# Substitutions in a nanobody designed against a DUF4258 domain-containing protein

Target sequence: MKKNNPQGTVVFTLSEYTARKIINDLAENHTDRIRWSKHIKERMLERGVTTGQVLALLKSKRSVFREGPYLEINGDWKFNIKGMAAGSIIELSVAIKNHNDNPTSILITVWVH

Starting nanobody sequence: QVQLQESGGGLVQAGGSLRLSCAASGNIFSINSGGWYRQAPGKEREFVASIDWGGRTEYADSVKGRFTISRDNAKNTVYLQMNSLKPEDTAVYYCAVHVGLSETRTRGIIYWGQGTQVTVSS

Computed backbone of the complex, before any changes:
């Protein structure tokens, strides 16, 4: 992937609708393209959040965007989504790489409300 | 209210090394991510390297294997170690830092440094 000047070019904003569709599809059909950061794994253990809860939030069509999508320094699109998963309200920070072409996601961190 | 202090630039001969530093100070909760861009005369600003809060790094193809980005969270500082420098690395290097605004929010503001000149002589 080329990272030519993501901050100084004309950038079409990634919508909440499109971002949700991408993570819904990844969680439903392409879990092998979801990367779990070391940090989110640590936070899941600390905060009692299971893989199933995270996947349920990613699949949700009712999740609420709390931040973004916005463009990060490395050119990825980052956002936070929040929702109910197995009786807990959790919030997940996610980055999407290559949103226009075989997107992958990086799960960054999670917390419980 | 957040300031970035860049340092470490200068003149070096081809094959040499420099280490750039970018220290964030002021009213900050945390550094979410950091990175470096560079701009040579007559060219557009281009991505060099980035590091996220989990330590994941990315590099432009032109610098892979020669440059290493790192961070020190205790000092709110991002570093770029530049080895095996070439004349084509000559540019003004700008650090970029995505600063977290609170304990519970990851969204913040990207601050840009004023730039530091790196000149690699042949």
């Amino acid at each position: 992937m080329k990272k030519n000047n993501p901050q100084g070019t004309v950038v079409f904003t990634l919508s909440e609708y499109t971002a949700r569709k991408i993570i819904n599809d990844l969680a439903e059909n392409h879990t092998d393209r979801i990367r779990w950061s070391k940090h989110i794994k640590e936070r899941m253990l600390e905060r009692g959040v299971t893989t199933g809860q995270v996947l349920a939030l990613l699949k949700s069509k009712r999740s609420v965007f709390r931040e973004g999508p916005y463009l990060e320094i490395n050119g990825d699109w980052k956002f936070n989504i929040k929702g109910m998963a197995a009786g807990s309200i959790i919030e997940l920070s996610v980055a999407i790489k290559n949103h226009n072409d075989n997107p992958t996601s990086i799960l960054i961190t999670v917390w419980v409300h | 209210q957040v300031q970035l202090q860049e340092s470490g630039g200068g003149l070096v001969q081809a094959g040499g090394s420099l280490r750039l530093s970018c220290a964030a100070s002021g009213n900050i909760f945390s550094i979410n991510s950091g990175g470096w861009y560079r701009q040579a005369p007559g060219k557009e600003r281009e991505f060099v390297a980035s590091i996220d809060w989990g330590g994941r790094t990315e590099y432009a193809d032109s610098v892979k294997g020669r440059f290493t980005i790192s961070r020190d969270n205790a000092k709110n500082t991002v570093y770029l170690q530049m080895n095996s420098l070439k004349p084509e690395d000559t540019a003004v290097y700008y650090c970029a830092v995505h600063v977290g605004l609170s304990e519970t929010r990851t969204r913040g503001i990207i601050y840009w440094g004023q730039g530091t000149q790196v000149t690699v002589s042949s």

The target was a DUF4258 domain-containing protein from Gammaproteobacteria. The site centered on target residues E67 to N74, a stretch of strand and loop, with K97 on another strand. In the starting design, binder S33 and H98 hydrogen-bonded to target E72, while the framework residues Y37 and F47 lay against target I73 and N74, respectively. Both chains are numbered sequentially, without an antibody numbering scheme.

All structures and effects described here were computed from models of the interface, and none was measured.

## G54Y and E58D

The variant with G54Y and E58D, both in CDR2, was predicted to bind more tightly than the starting design. Glycine had made no stable contact, whereas tyrosine lay against target H39, I108 and T109. The shorter D58 kept the salt bridge to target K97 and added a hydrogen bond to target N74. Either change could have helped, and both were carried forward.

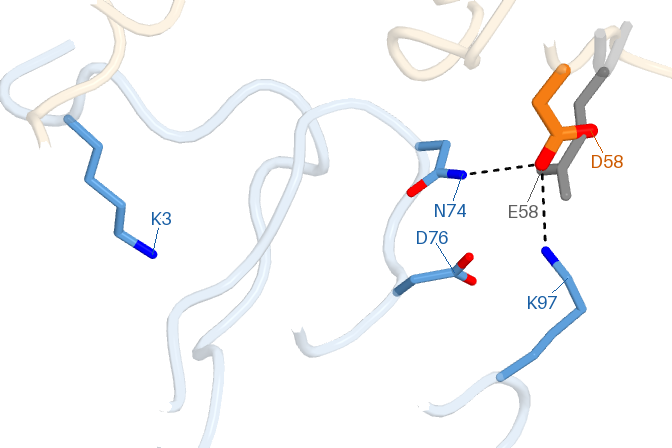
E58D with target N74, D76 and K97, showing the old side chain in gray, the new one in orange and target residues in blue. The close-ups each come from a single predicted structure, whose polar contacts are dashed; the text goes by what most predictions agree on, which may be fewer bonds.

## S30R and T106I

The calculation favored S30R in CDR1 combined with T106I in CDR3, and both were kept. Neither residue at position 30 held a contact with the target, and isoleucine rested on target Y70 as threonine had. Binder R105 no longer sat near the like charge of target R66, but the contacts offered no clear explanation.

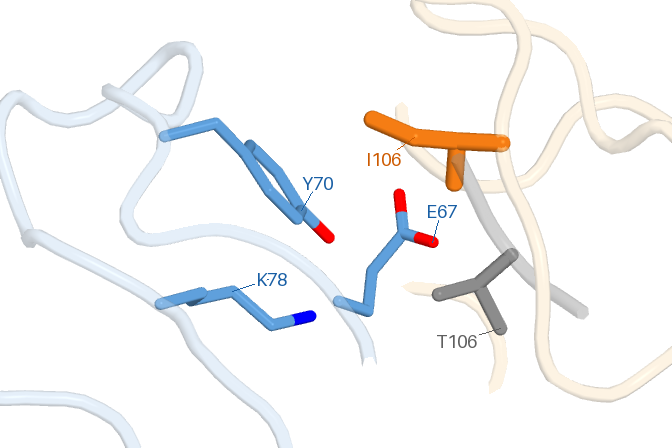
T106I with target E67, Y70 and K78.

## S33T and I106T

Introducing S33T and reverting I106T gave tighter predicted binding, making this the best design so far. In CDR1, T33 preserved the hydrogen bond to target E72 and, with its extra methyl group, also packed against target E72 and I73. Binder T106 hydrogen-bonded to target E67 and, through its backbone, to target Y70. The two contributions could not be separated.

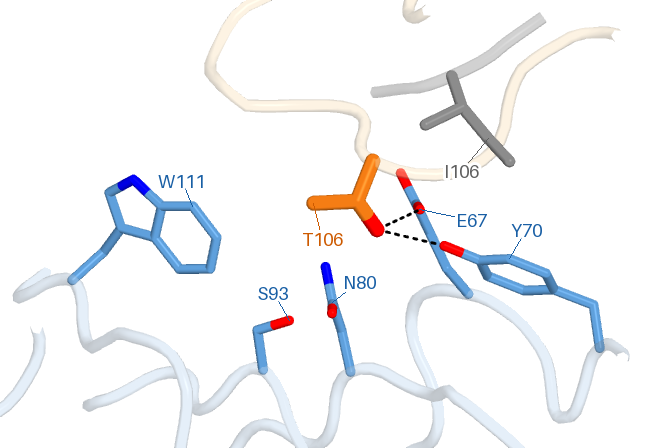
I106T with target E67, Y70 and N80, the old binder superposed on the new pose.

## S50T and R56L

Together, the CDR2 substitutions S50T and R56L left predicted binding about the same and were not retained. T50 settled against target I73 and N74, which serine had only grazed. L56 removed a positive charge near target K97 and extended its contact from target I106 to I108. However, the pose shifted and binder T106 lost its hydrogen bonds to target E67, possibly offsetting these gains.

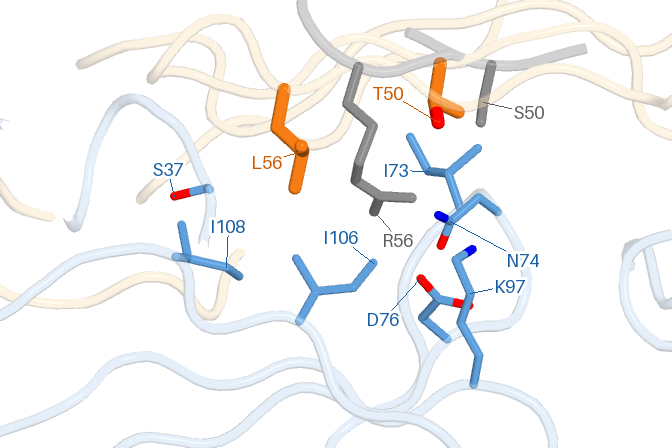
S50T and R56L with target I73, N74, K97, I106 and I108.

## Y54G and D58E

The double reversion Y54G and D58E was predicted to bind more weakly and was discarded. Glycine gave up the tyrosine's contacts with target H39 and I108. Glutamate still paired with target K97 but lacked the hydrogen bond to target N74. This agreed with the first variant, again without showing which position mattered more.

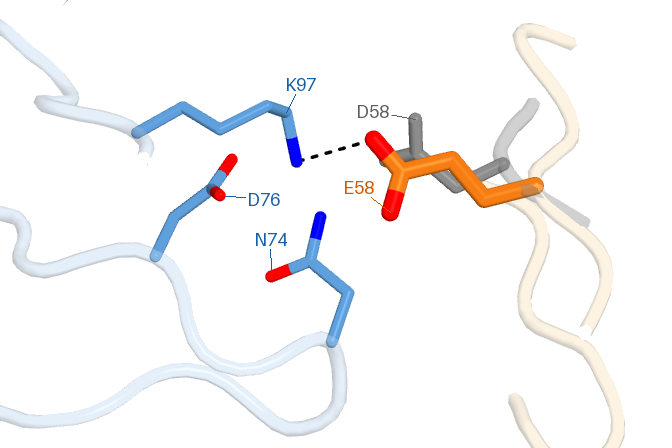
D58E with target N74, D76 and K97.

## T106N

T106N alone made little difference to predicted binding, so threonine stayed. Asparagine kept the backbone hydrogen bond to target E67 but lost the side-chain bond to it and the backbone bond to target Y70, suggesting that those were dispensable.

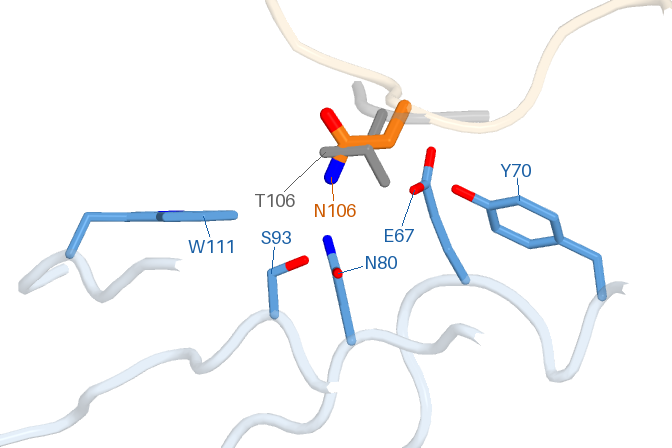
T106N with target E67, Y70 and N80.

## R105G and T106V

The calculation was indifferent to R105G with T106V, and neither was adopted. The salt bridge from binder R105 to target E67 disappeared, as did the hydrogen bonds of binder T106, and neither new residue formed a stable contact. This part of CDR3 apparently contributed little.

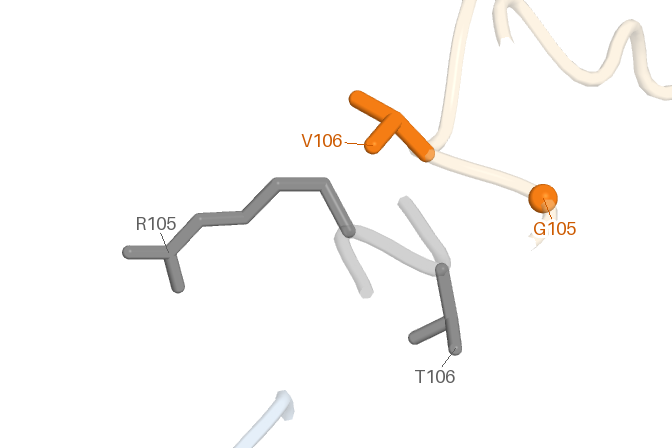
R105G and T106V, the old binder superposed on the new pose, with no target residue near enough to draw.

## Y54E and H98S

With Y54E in CDR2 and H98S in CDR3, the variant was predicted to bind far more weakly and was dropped. E54 touched target S37 and hydrogen-bonded to the backbone of target H39, but lost the ring's packing against H39 and I108. S98 still hydrogen-bonded to target E72 but no longer packed against it or against target Y70 and I73. Lost packing at either position may have been responsible.

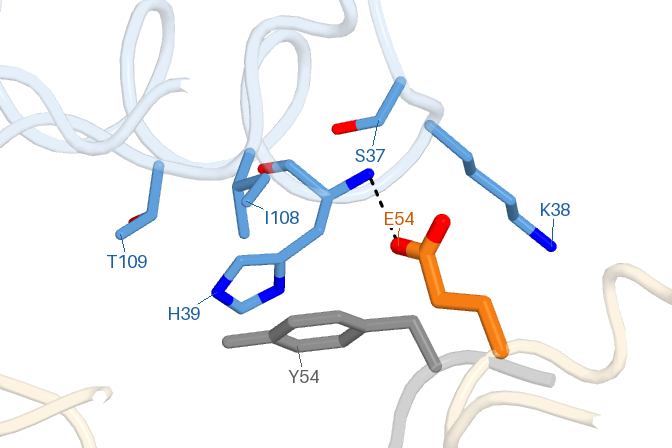
Y54E with target S37, H39, I108 and T109.

## H98R

The single substitution H98R was favored by the calculation and became the best design so far. Arginine gave up contact with target I73 but still lay along target Y70 and E72. It replaced the hydrogen bond to E72 with a salt bridge and reached the backbone of target L71. A long, positive side chain thus appeared to suit this acidic spot. Binder T104 also gained contacts with target N80 and W111.

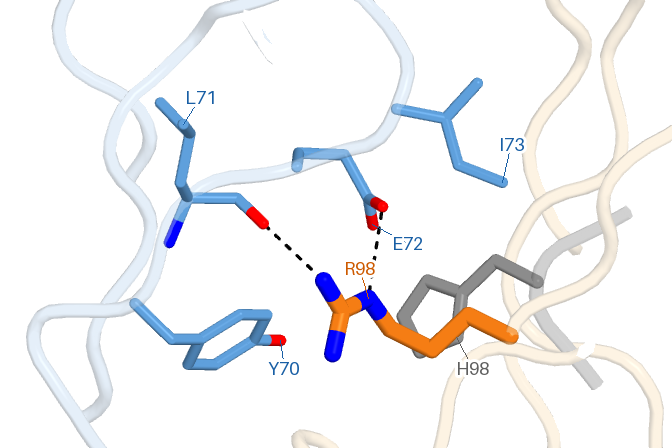
H98R with target Y70, L71, E72 and I73.

## S50T and Y54I

Predicted binding tightened when S50T was paired with Y54I, and both were carried forward. T50 again packed against target I73 and N74. I54 maintained contact with target H39 and I108 but not T109, while the neighboring binder W53 came to rest on all three. The smaller residue may have made room for the tryptophan, although neither substitution was tested alone.

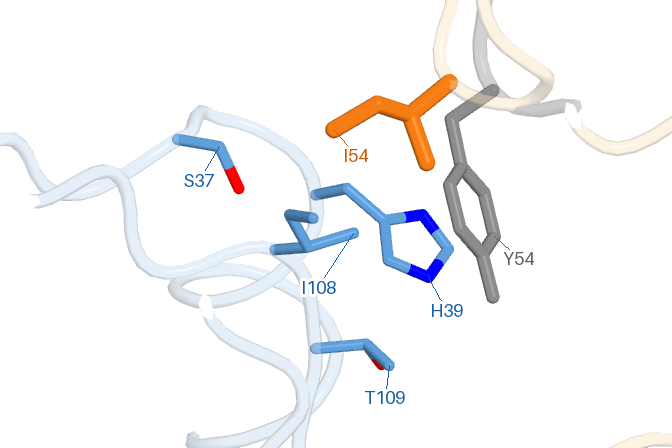
Y54I with target H39, I108 and T109.

## R105K

R105K was essentially neutral in the calculation and was not kept. Lysine only brushed target E67, where arginine had formed a salt bridge, a further sign that this ion pair mattered little.

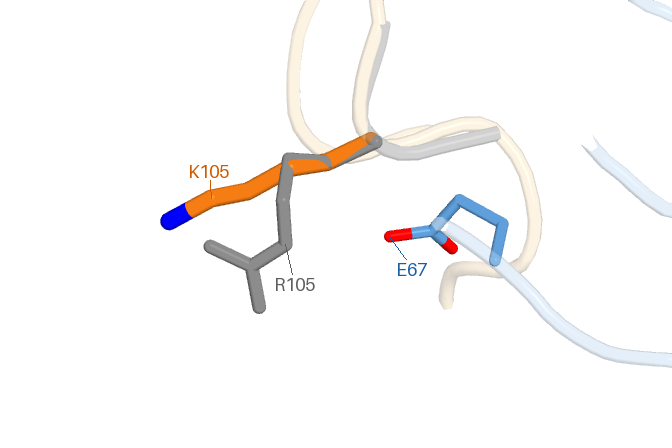
R105K with target E67.

## R56F

With R56F, predicted binding was about unchanged, and arginine remained. Phenylalanine lay against target I106, as arginine had, and also touched target S37. The position seemed to accept either a charged or an aromatic side chain.

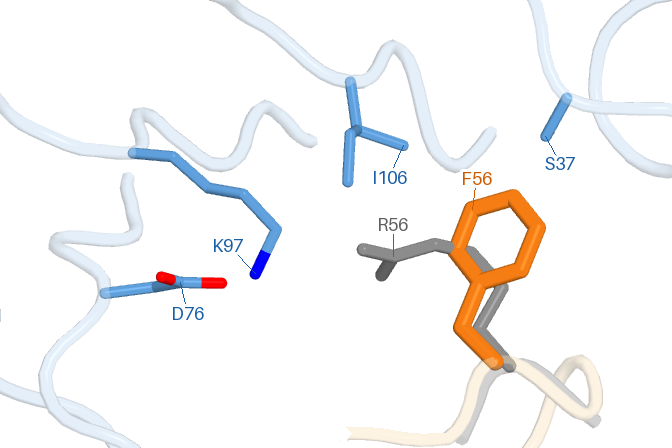
R56F with target S37, K97 and I106.

## R98A and R107G

The CDR3 pair R98A and R107G was strongly disfavored by the calculation and was set aside. Alanine lost the salt bridge to target E72, the hydrogen bond to target L71 and the packing on target Y70. G107 kept its backbone bond to target E67 but also lost contact with Y70. The pose shifted, and binder Y37 and F47 lost their packing on target I73 and N74. The arginines may together have anchored CDR3.

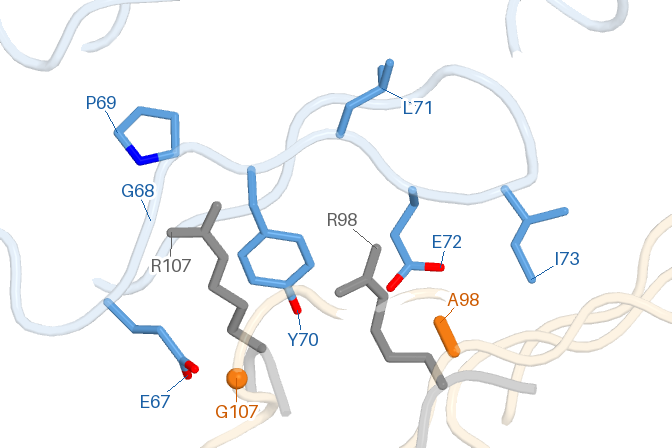
R98A and R107G with target E67, Y70, L71, E72 and I73.

## T33E

On its own, T33E weakened predicted binding, so threonine was retained. Glutamate gained a hydrogen bond to the backbone of target I73 but lost those to target E72 and K78, and it placed a negative charge beside E72. Binder R98 also lost its salt bridge to E72. Charge repulsion was a plausible cause.

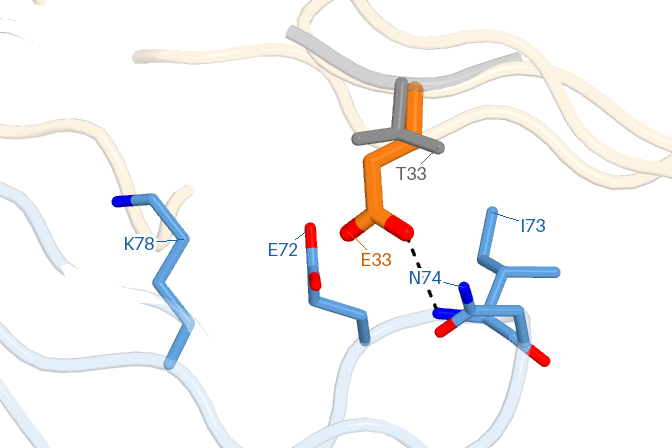
T33E with target E72, I73 and K78.

## R98N and T104I

The calculation disfavored the variant carrying R98N and T104I, which was not pursued. I104 reproduced the threonine's contacts with target N80 and W111. N98 touched target E72 and hydrogen-bonded to the backbone of target I73, but lost the salt bridge and the contacts with target Y70 and L71. Position 98 was therefore the likelier cause, though it was not isolated.

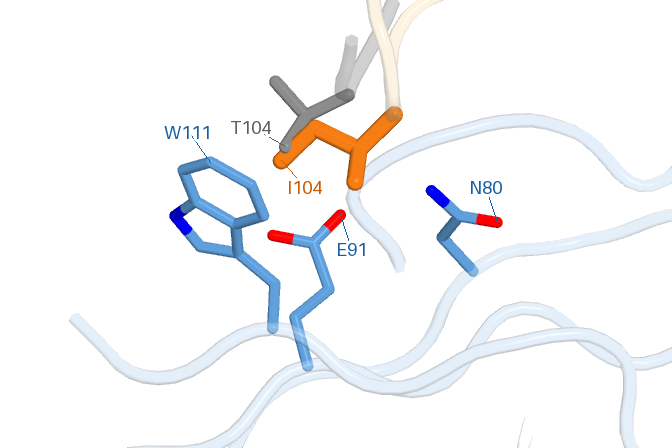
T104I with target N80, E91 and W111.

## T33R and R56W

T33R together with R56W was predicted to bind much more weakly, and neither was kept. R33 formed a salt bridge to target E72 but sat near the positive target K78, to which threonine had hydrogen-bonded. Binder R98 lost its bond to target L71. W56 spread from target I106 onto R35 and S37. Since phenylalanine had been tolerated at 56, repulsion or crowding at 33 seemed more likely, but the larger tryptophan could have contributed.

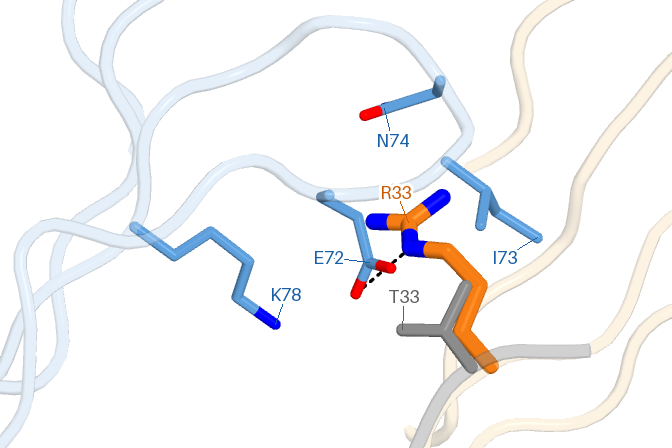
T33R with target E72, I73 and K78.

## The resulting design

The best design overall carried S30R, S33T, S50T, G54I, E58D and H98R. It was predicted to bind far more tightly than the starting nanobody, with a confidently modeled interface.

Final sequence: QVQLQESGGGLVQAGGSLRLSCAASGNIFRINTGGWYRQAPGKEREFVATIDWIGRTDYADSVKGRFTISRDNAKNTVYLQMNSLKPEDTAVYYCAVRVGLSETRTRGIIYWGQGTQVTVSS

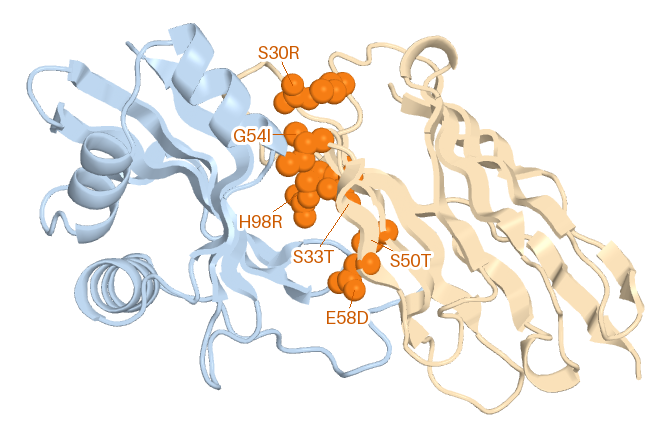
The final complex, with the target in pale blue, the binder in pale orange and side chains that differ from the start as orange spheres.

## What the predictions favor

The predictions favored a binder built around target Y70 to N74. Arginine at binder position 98 had the most direct support, pairing with target E72 while packing on Y70. Position 33 suited a small hydroxyl-bearing residue, with threonine bonding to target E72 and K78. Binder Y37, F47 and T50 covered target I73 and N74. Evidence from paired substitutions also supported aspartate at 58, facing target N74 and K97, and a hydrophobic residue at 54, beside binder W53, over target H39 and I108.

Binder positions 56, 105 and 106 tolerated several side chains. The calculations argued against charge at 33, short side chains at 98, and glycine or glutamate at 54, although among these only glutamate at 33 was tested alone.